The starting design was a nanobody modelled against a lipocalin-like domain-containing protein from Chitinophagaceae. Both the structures and the binding outcomes described here came from computation, not from measurement.

Target sequence: MKNILLFGFFFCTLAGCKKIIESTQENLVVKAMTDGQWKVTRFKRDTADVTANFAPYLFQFRTDNTVEALNNNAVESKGSWAADAAARTIVSSFNNNAALTLQLLNGTWTITNNSWTFVEAIQTVNGEVRTLRLDK

Starting nanobody: QVQLVESGGGLVQAGGSLRLSCGASGTIDDFDIMGWYRQASGKQRELVASILSVGYTYYADSVKGRFTISRDNAKNTVYLQMNSLKPEDTAVYYCKAILIERRSSDEYWGQGTQVTVSS

Modelled complex:
């Protein structure tokens, strides 16, 4: 955390502190997602566990809003992603020419738990509840 | 070939507003990501704002709350509304678009439009 905490004089009004905190949280989400590669360690469709379908994949998120699905260390598909720290959501989109397994990641995911090294998220698609866990 | 053309730059007083536009030519149906970058004299080009085809947006900390990115799909155009402009916003503003293929992506850049904010 070089320079983030100590440069400049920090006057905190309630509104000013809130804005700085929100901005810092969004930067940290983007930093966490783009640092390293992620593996799907749990994926459920309602009660069906389909995690094994994701076994060959690693995911590299990039600051230009692209994401790569790597299959055995080679790019299989590229998609787009974005995060909204205030809403605690991540959206991802792989085109319809991507493998059907990758298309399960499409849509807006609500983050239910996270750290620097894992993300747990949920979404509902046409009544089907999907749960996701990513680990570095 | 696809061309991006920026417009709307100019000279404005601090506290003022400008609206940048970027239109695409060459019959592109779907850019997956469109955005605005800026480069001040002697500095590296930096991301200002981006918008995904599904409507999600990102803003650099320095512009958050003052700038708004939006997209008009019918006109294949992206906009940057810049309010409460400051002298440090002075830069050449570039439009960028990304078209994602299966395993690769194509990047397109505009020629840039100058924004100058006087004190």
């Amino acid at each position: 955390m070089k320079n983030i905490l100590l440069f400049g004089f920090f006057f905190c009004t309630l509104a000013g502190c809130k804005k700085i905190i929100e901005s810092t949280q969004e930067n940290l989400v983007v930093k966490a997602m783009t640092d390293g590669q992620w593996k799907v360690t749990r994926f459920k469709r309602d009660t069906a566990d389909v995690t094994a379908n994701f076994a060959p994949y690693l995911f590299q998120f990039r600051t230009d809003n692209t994401v790569e699905a790597l299959n055995n260390n080679a790019v299989e598909s590229k998609g787009s992603w974005a995060a909204d720290a205030a809403a605690r959501t991540i959206v991802s989109s792989f085109n319809n020419n991507a493998a059907l397994t990758l298309q399960l990641l499409n849509g807006t995911w609500t983050i239910t738990n996270n750290s620097w090294t894992f993300v747990e998220a949920i979404q509902t698609v046409n009544g089907e509840v999907r749960t996701l866990r990513l680990d570095k | 070939q696809v061309q991006l053309v920026e417009s709307g730059g100019g000279l404005v007083q601090a506290g003022g507003s400008l609206r940048l536009s970027c239109g695409a030519s060459g019959t592109i149906d779907d850019f997956d990501i469109m955005g605005w970058y800026r480069q001040a004299s002697g500095k590296q080009r930096e991301l200002v704002a981006s918008i995904l085809s599904v409507g999600y947006t990102y803003y650099a900390d320095s512009v958050k709350g003052r700038f708004t990115i939006s997209r008009d799909n019918a006109k294949n155009t992206v906009y940057l509304q810049m309010n409460s402009l400051k002298p440090e916003d002075t830069a050449v503003y570039y439009c960028k678009a990304i078209l994602i293929e299966r395993r690769s992506s194509d990047e397109y850049w505009g020629q840039g439009t100058q924004v100058t904010v006087s004190s």

Residues are numbered sequentially along each chain, not by an antibody scheme.

The nanobody lay mainly across the target's strands. I33 in CDR1 and L52 in CDR2 both rested on target N65 and S80, with L52 also reaching W81 and A82. Binder S50 hydrogen-bonded to target N65, while binder Y56 lay against target V91 and T108 and hydrogen-bonded to the latter.

In CDR3, I98 covered target D64 and T66, and I100 covered target K78, G79 and S80. Binder R102 paired backbone to backbone with target K78, and binder E107 sat near the like charge of target D64. Framework residues D61 and K64 made polar contacts with a target helix at S23, E26 and N27.

Each design below was compared with the parent, meaning the best design up to that point. Edits always refer to the nanobody.

## Design 1

Y56->R in CDR2 and K96->R in CDR3 were together predicted to impair binding severely. R96 turned a glancing contact with target D64 into a salt bridge and a hydrogen bond to its backbone. R56 still touched target V91 but lost the tyrosine's contacts with T108, and binder D61 lost its hydrogen bond to target N27. The new salt bridge evidently did not make up for the other changes, perhaps because a flexible, charged chain is a poor substitute for a ring beside valine.

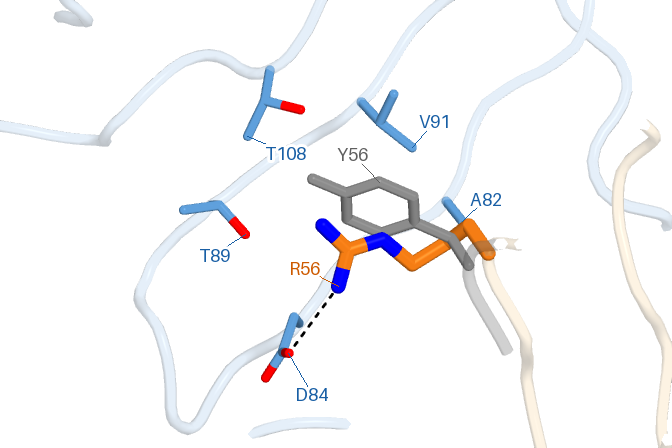
Y56->R beside target A82, D84, T89, V91 and T108, with the old side chain in gray, the new one in orange and target residues in blue. Throughout, dashed lines are the polar contacts of just the one model drawn; the description keeps to bonds found in a majority of the models.

## Design 2

With I33->A in CDR1 and R102->K in CDR3, the nanobody was far less likely to bind, by the model. It had no reliable placement, so new contacts could not be read. Alanine removed most of the side chain that had covered target N65 and S80, whereas lysine kept the positive charge near target N97. The lost bulk seemed the likelier cause.

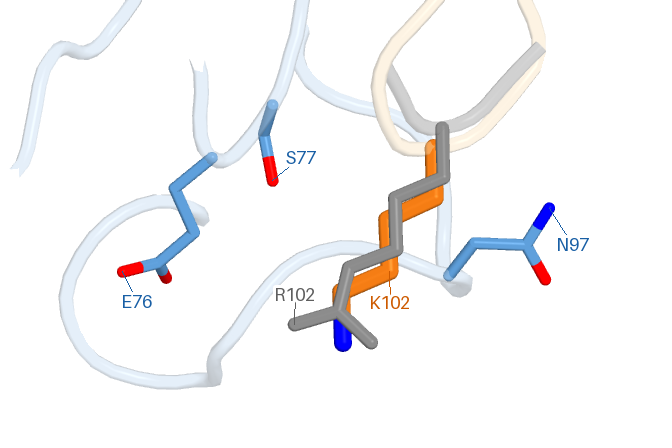
R102->K with target E76, S77 and N97.

## Design 3

D32->Q in CDR1 came with S105->D in CDR3, and predicted binding was sharply reduced. The model found no convincing complex. D32 had only grazed target N95, while S105 had hydrogen-bonded to target K78. Aspartate might have been expected to pair with that lysine, so the old contacts did not explain the result.

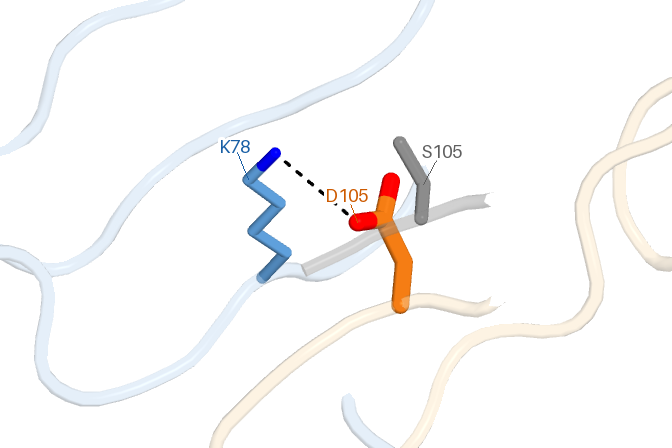
S105->D with target K78.

## Design 4

The pair Y56->W and R103->W was predicted to be highly damaging, and left the binding geometry uncertain. Y56 had lain on target V91 and T108, and R103, in CDR3, on target E76. Tryptophan's double ring may have been too large for the first site, and it removed a positive charge next to an acid at the second.

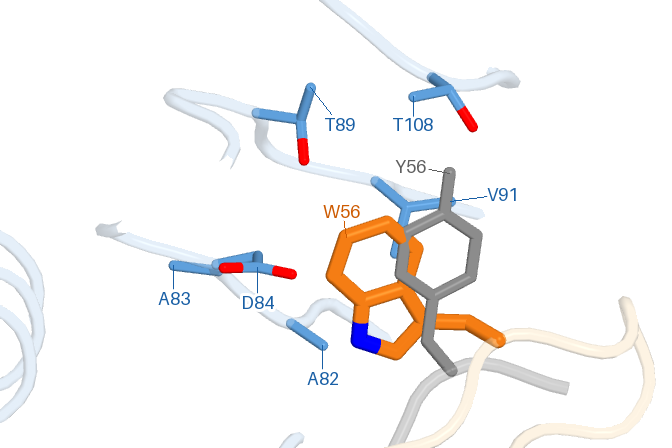
Y56->W among target A82, A83, D84, T89, V91 and T108.

## Design 5

Combining I33->L with Y56->E was predicted to diminish binding greatly. No dependable pose emerged. Glutamate replaced the ring on target V91 with a charge that would be costly to bury. Leucine kept the size of isoleucine but moved its branch point, which may have altered the fit against target N65 and S80.

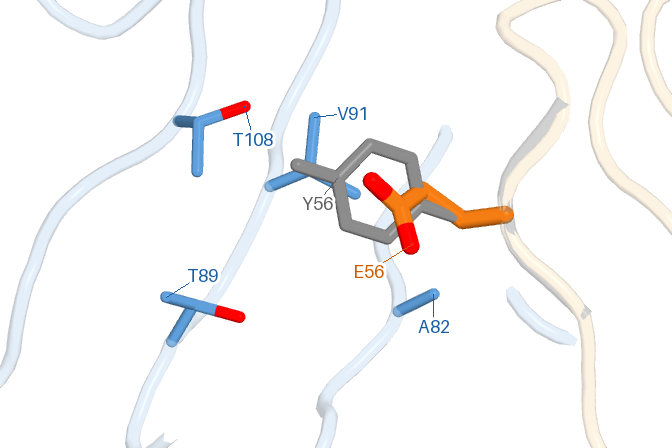
Y56->E overlaid on the parent's pose, with target A82, T89, V91 and T108.

## Design 6

L52->I and R103->I were predicted to be tolerated, with essentially no change in binding. I52 held on to target N65 and A82 but no longer lay against S80 and W81. I103 rested on target E76 as arginine had, and contact with target T66 passed from binder I98 to I33. Similar hydrophobic coverage may explain the even result. The starting design remained the parent.

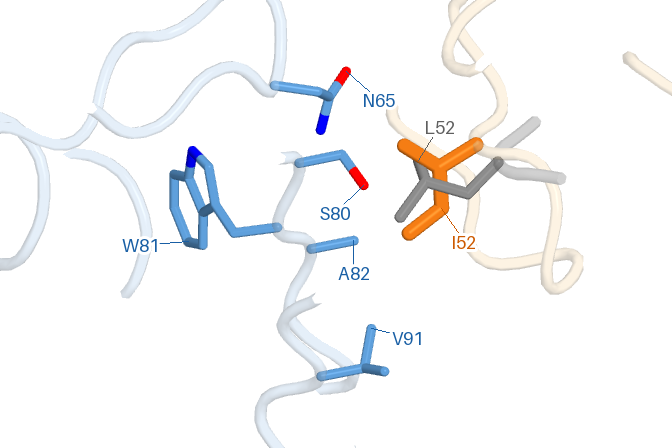
L52->I with target N65, S80, W81, A82 and V91.

## Design 7

After I33->N and R102->P, predicted binding was much reduced, and the nanobody could not be placed with confidence. Asparagine put a polar group where isoleucine had covered target N65 and S80. Proline has no backbone NH and restricts the shape of a loop, so it could have disrupted the backbone pairing with target K78. Either edit might have been enough.

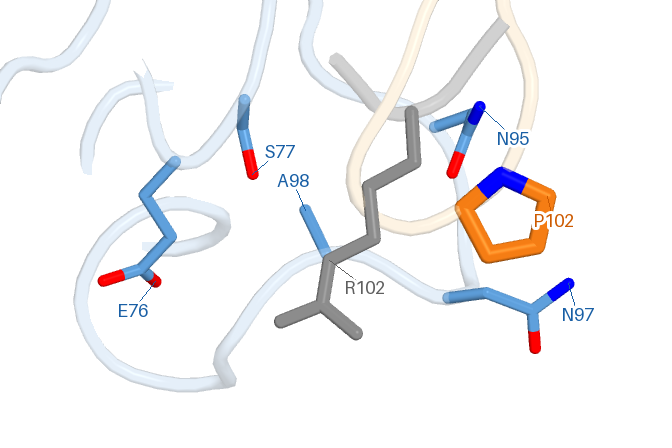
R102->P with target E76, S77, N95, N97 and A98.

## Design 8

Y56->F together with R102->K was predicted to improve binding. F56 gave up target T108, including the hydrogen bond, and lay on A82 and V91, small nonpolar side chains well suited to a plain aromatic ring. K102 preserved the backbone pairing with target K78 and the contact with N97, and added a hydrogen bond to the N97 backbone.

Both edits were carried into the new parent, though their contributions could not be separated. The presence of K102 here strengthened the suspicion that I33->A had been the problem in design 2.

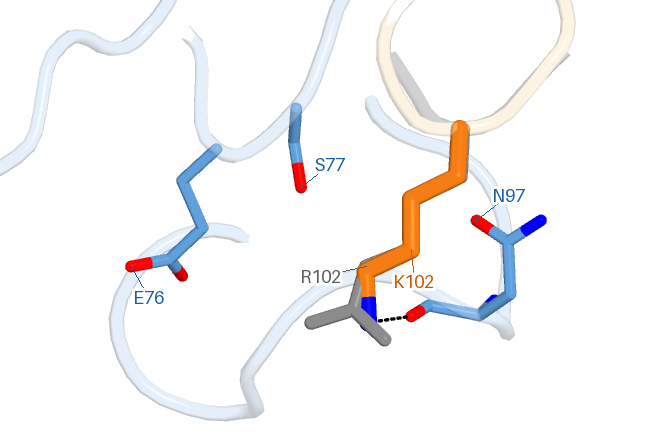
R102->K beside target E76, S77 and N97.

## Design 9

The CDR2 edits S50->H and L52->I made the nanobody much less likely to bind, by the model. H50 retained a hydrogen bond to target N65 and also pressed against it. I52 lost N65 and only brushed target S80, A82 and V91. Since I52 had been tolerated in design 6, the bulkier histidine may have been crowding its neighbour off the surface.

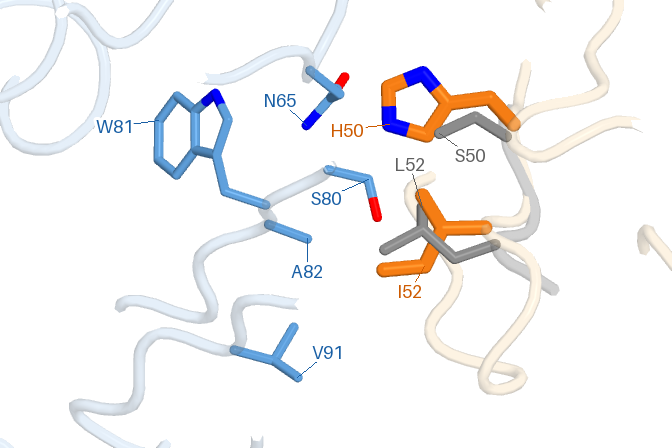
S50->H and L52->I with target N65, S80, W81, A82 and V91.

## Design 10

I33->F and K96->Y were predicted to impair binding heavily, with no trustworthy complex to inspect. I33 had already been in contact with target N65 and S80, and K96 had just reached target D64. Two aromatic rings may have overfilled this area, and tyrosine also removed a positive charge near the aspartate.

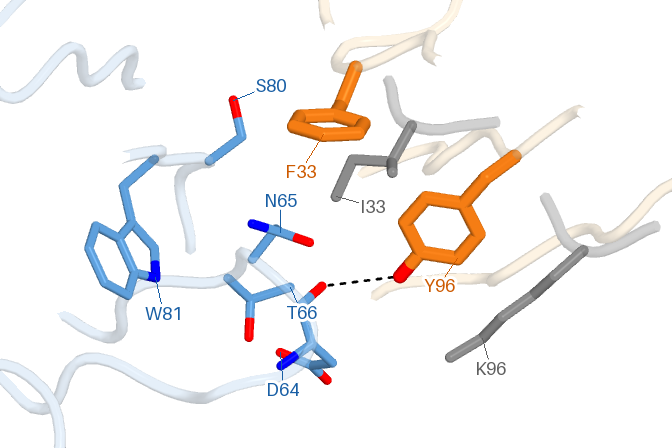
I33->F and K96->Y with target D64, N65, T66, S80 and W81.

## Design 11

For F56->N with I100->H, the prediction was a large reduction in binding. The pose was unresolved. Both edits made a hydrophobic contact more polar: F56 had covered target A82 and V91, and I100 had covered target K78, G79 and S80. Glycine leaves a strand's backbone exposed, and isoleucine may have fitted that surface better than histidine could.

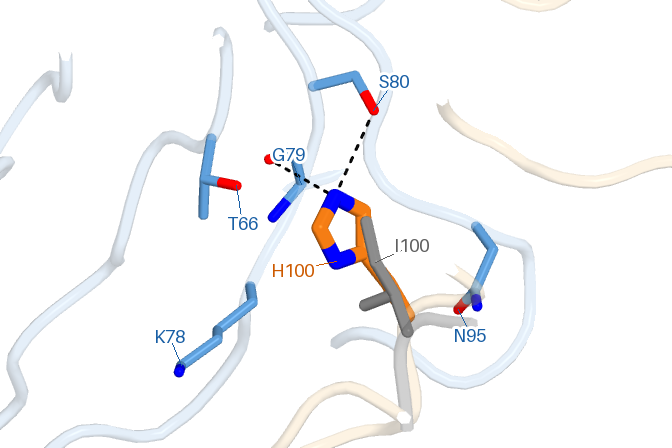
I100->H with target T66, K78, G79, S80 and N95.

## Design 12

Introducing I33->K and S105->Q was predicted to be very damaging, and the model settled on no clear arrangement. Lysine brought a charge into the contact with target N65 and S80, where burial could be costly. Glutamine may have been too long to reproduce the close hydrogen bond from S105 to target K78.

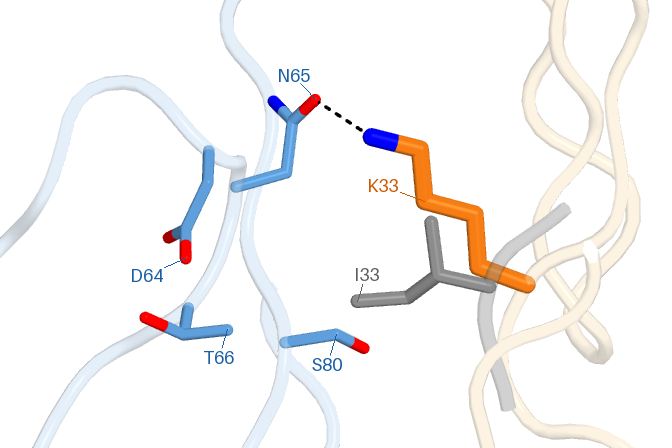
I33->K with target D64, N65, T66 and S80.

## Design 13

L52->I, this time with Y58->R in CDR2, was predicted to boost binding. I52 lay on target N65 and A82, as in design 6. Y58 had made no consistent contact, but R58 reached target V30 on the helix and hydrogen-bonded to the backbone of T63. Arginine suits such a site, with a long stem to lay against valine and a tip that donates hydrogen bonds.

These new contacts made R58 the more plausible source of the gain, although it was not tested alone. This design became the parent.

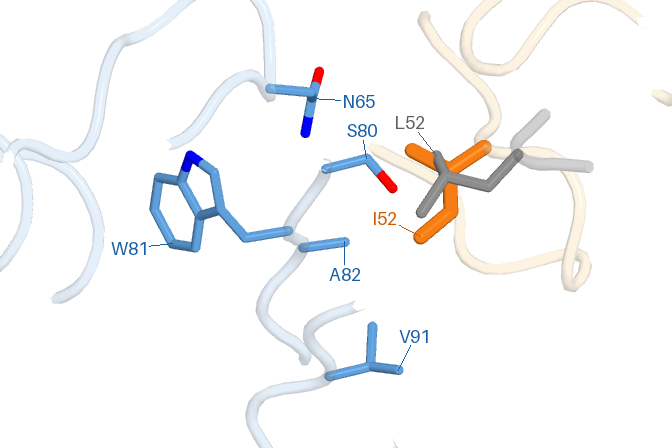
L52->I beside target N65, S80, W81, A82 and V91.

## Design 14

With V54->M in CDR2 and R103->Y, predicted binding was strongly reduced. M54 touched target V91 and Y103 touched target E76, just as their predecessors had, and binder K64 gained a contact with target S23. The contacts offered no explanation for so large a drop.

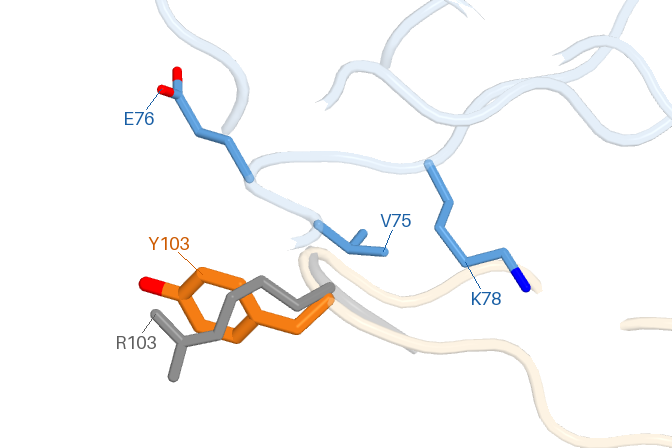
R103->Y with target V75, E76 and K78.

## Design 15

F56->L and R103->I left the nanobody less likely to bind, by the model. L56 still met target A82 and V91, and I103 added target V75 to its contact with E76. Because I103 had been tolerated in design 6, suspicion fell on leucine, which may cover the patch less fully than a flat ring.

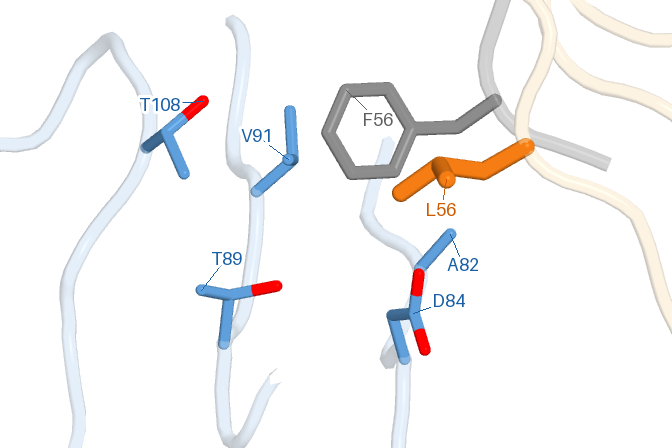
F56->L with target A82, D84, T89, V91 and T108.

## Design 16

I52->Q and T57->I, both in CDR2, were predicted to diminish binding. Q52 traded nonpolar contact with target N65 and A82 for hydrogen bonds to S80 and the W81 backbone. Nearby, binder I33 lost target S80, and binder S50 lost its hydrogen bond to target N65. T57 had skimmed target E26 and A83, while I57 made no lasting contact. The new hydrogen bonds apparently did not repay the disturbance around N65.

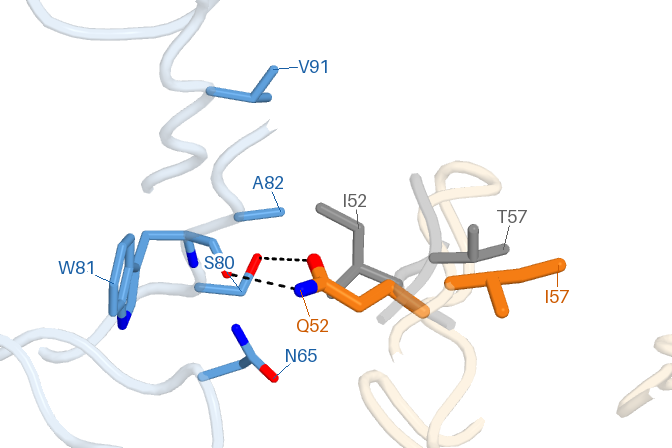
I52->Q and T57->I with target N65, S80, W81, A82 and V91.

## Design 17

Three edits, I33->V, V54->Q and K102->L, were together predicted to be advantageous. V33 kept target N65 while releasing T66 and S80. Q54 only grazed target S80, V91 and S93, where valine had sat against V91, and binder F56 gained target A83.

L102 lost the lysine's hydrogen bond to target N97, but kept the backbone pairing with K78 and lay across both N97 and A98. The added nonpolar contact may have helped, though no single edit could be credited. All three were kept.

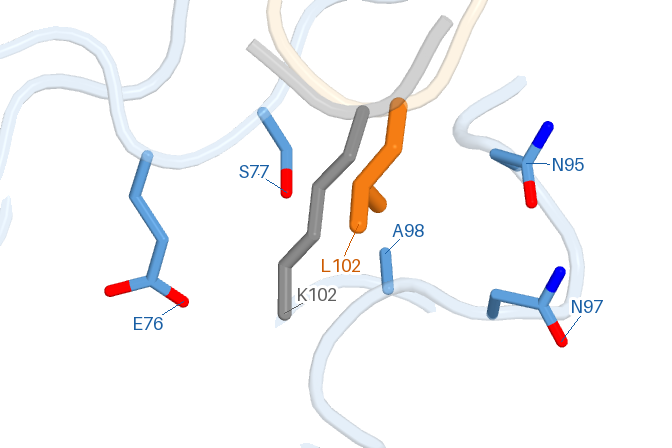
K102->L with target E76, S77, N95, N97 and A98.

## The final design

Design 17 was the best overall, and its predicted binding was greatly improved over the start. It carried I33->V, L52->I, V54->Q, Y56->F, Y58->R and R102->L, the last by way of lysine.

Final nanobody: QVQLVESGGGLVQAGGSLRLSCGASGTIDDFDVMGWYRQASGKQRELVASIISQGFTRYADSVKGRFTISRDNAKNTVYLQMNSLKPEDTAVYYCKAILIELRSSDEYWGQGTQVTVSS

The interface was modelled with confidence. Binder F56 spanned target A82, A83, D84 and V91, and binder R58, D61 and the backbone of Y59 all hydrogen-bonded to target N27. Binder E107 still sat near target D64, a possible repulsion that no edit tested directly.

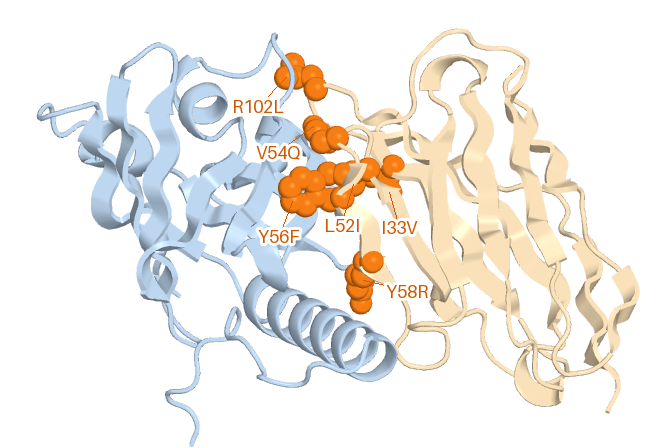
The whole final complex, with the target in pale blue, the binder in pale orange and side chains that differ from the start as orange spheres.

## What the target wanted

Because edits came in groups, the preferences at single positions remained inferences. Around target N65, the predictions favored isoleucine or valine at binder position 33, both branched close to the backbone, along with a small hydrogen-bonding serine at 50 and leucine or isoleucine at 52. Over target A82 and V91 they favored a single aromatic ring at 56, with phenylalanine in the best designs. Arginine at 58 extended the interface to target N27, V30 and T63.

In CDR3, the best designs kept isoleucine at 98 and 100 over the target's D64 to T66 and K78 to S80 stretches, and serine at 105 beside target K78. Position 102 accepted arginine, lysine or leucine, each preserving the backbone pairing with target K78.

The predictions disfavored designs with other residues at 33, histidine at 50 or 100, glutamine at 52, charged, polar or oversized replacements at 56, proline at 102, aromatics at 103 or longer side chains at 105. An extra salt bridge or hydrogen bond did not rescue predicted binding when existing close contacts were lost with it.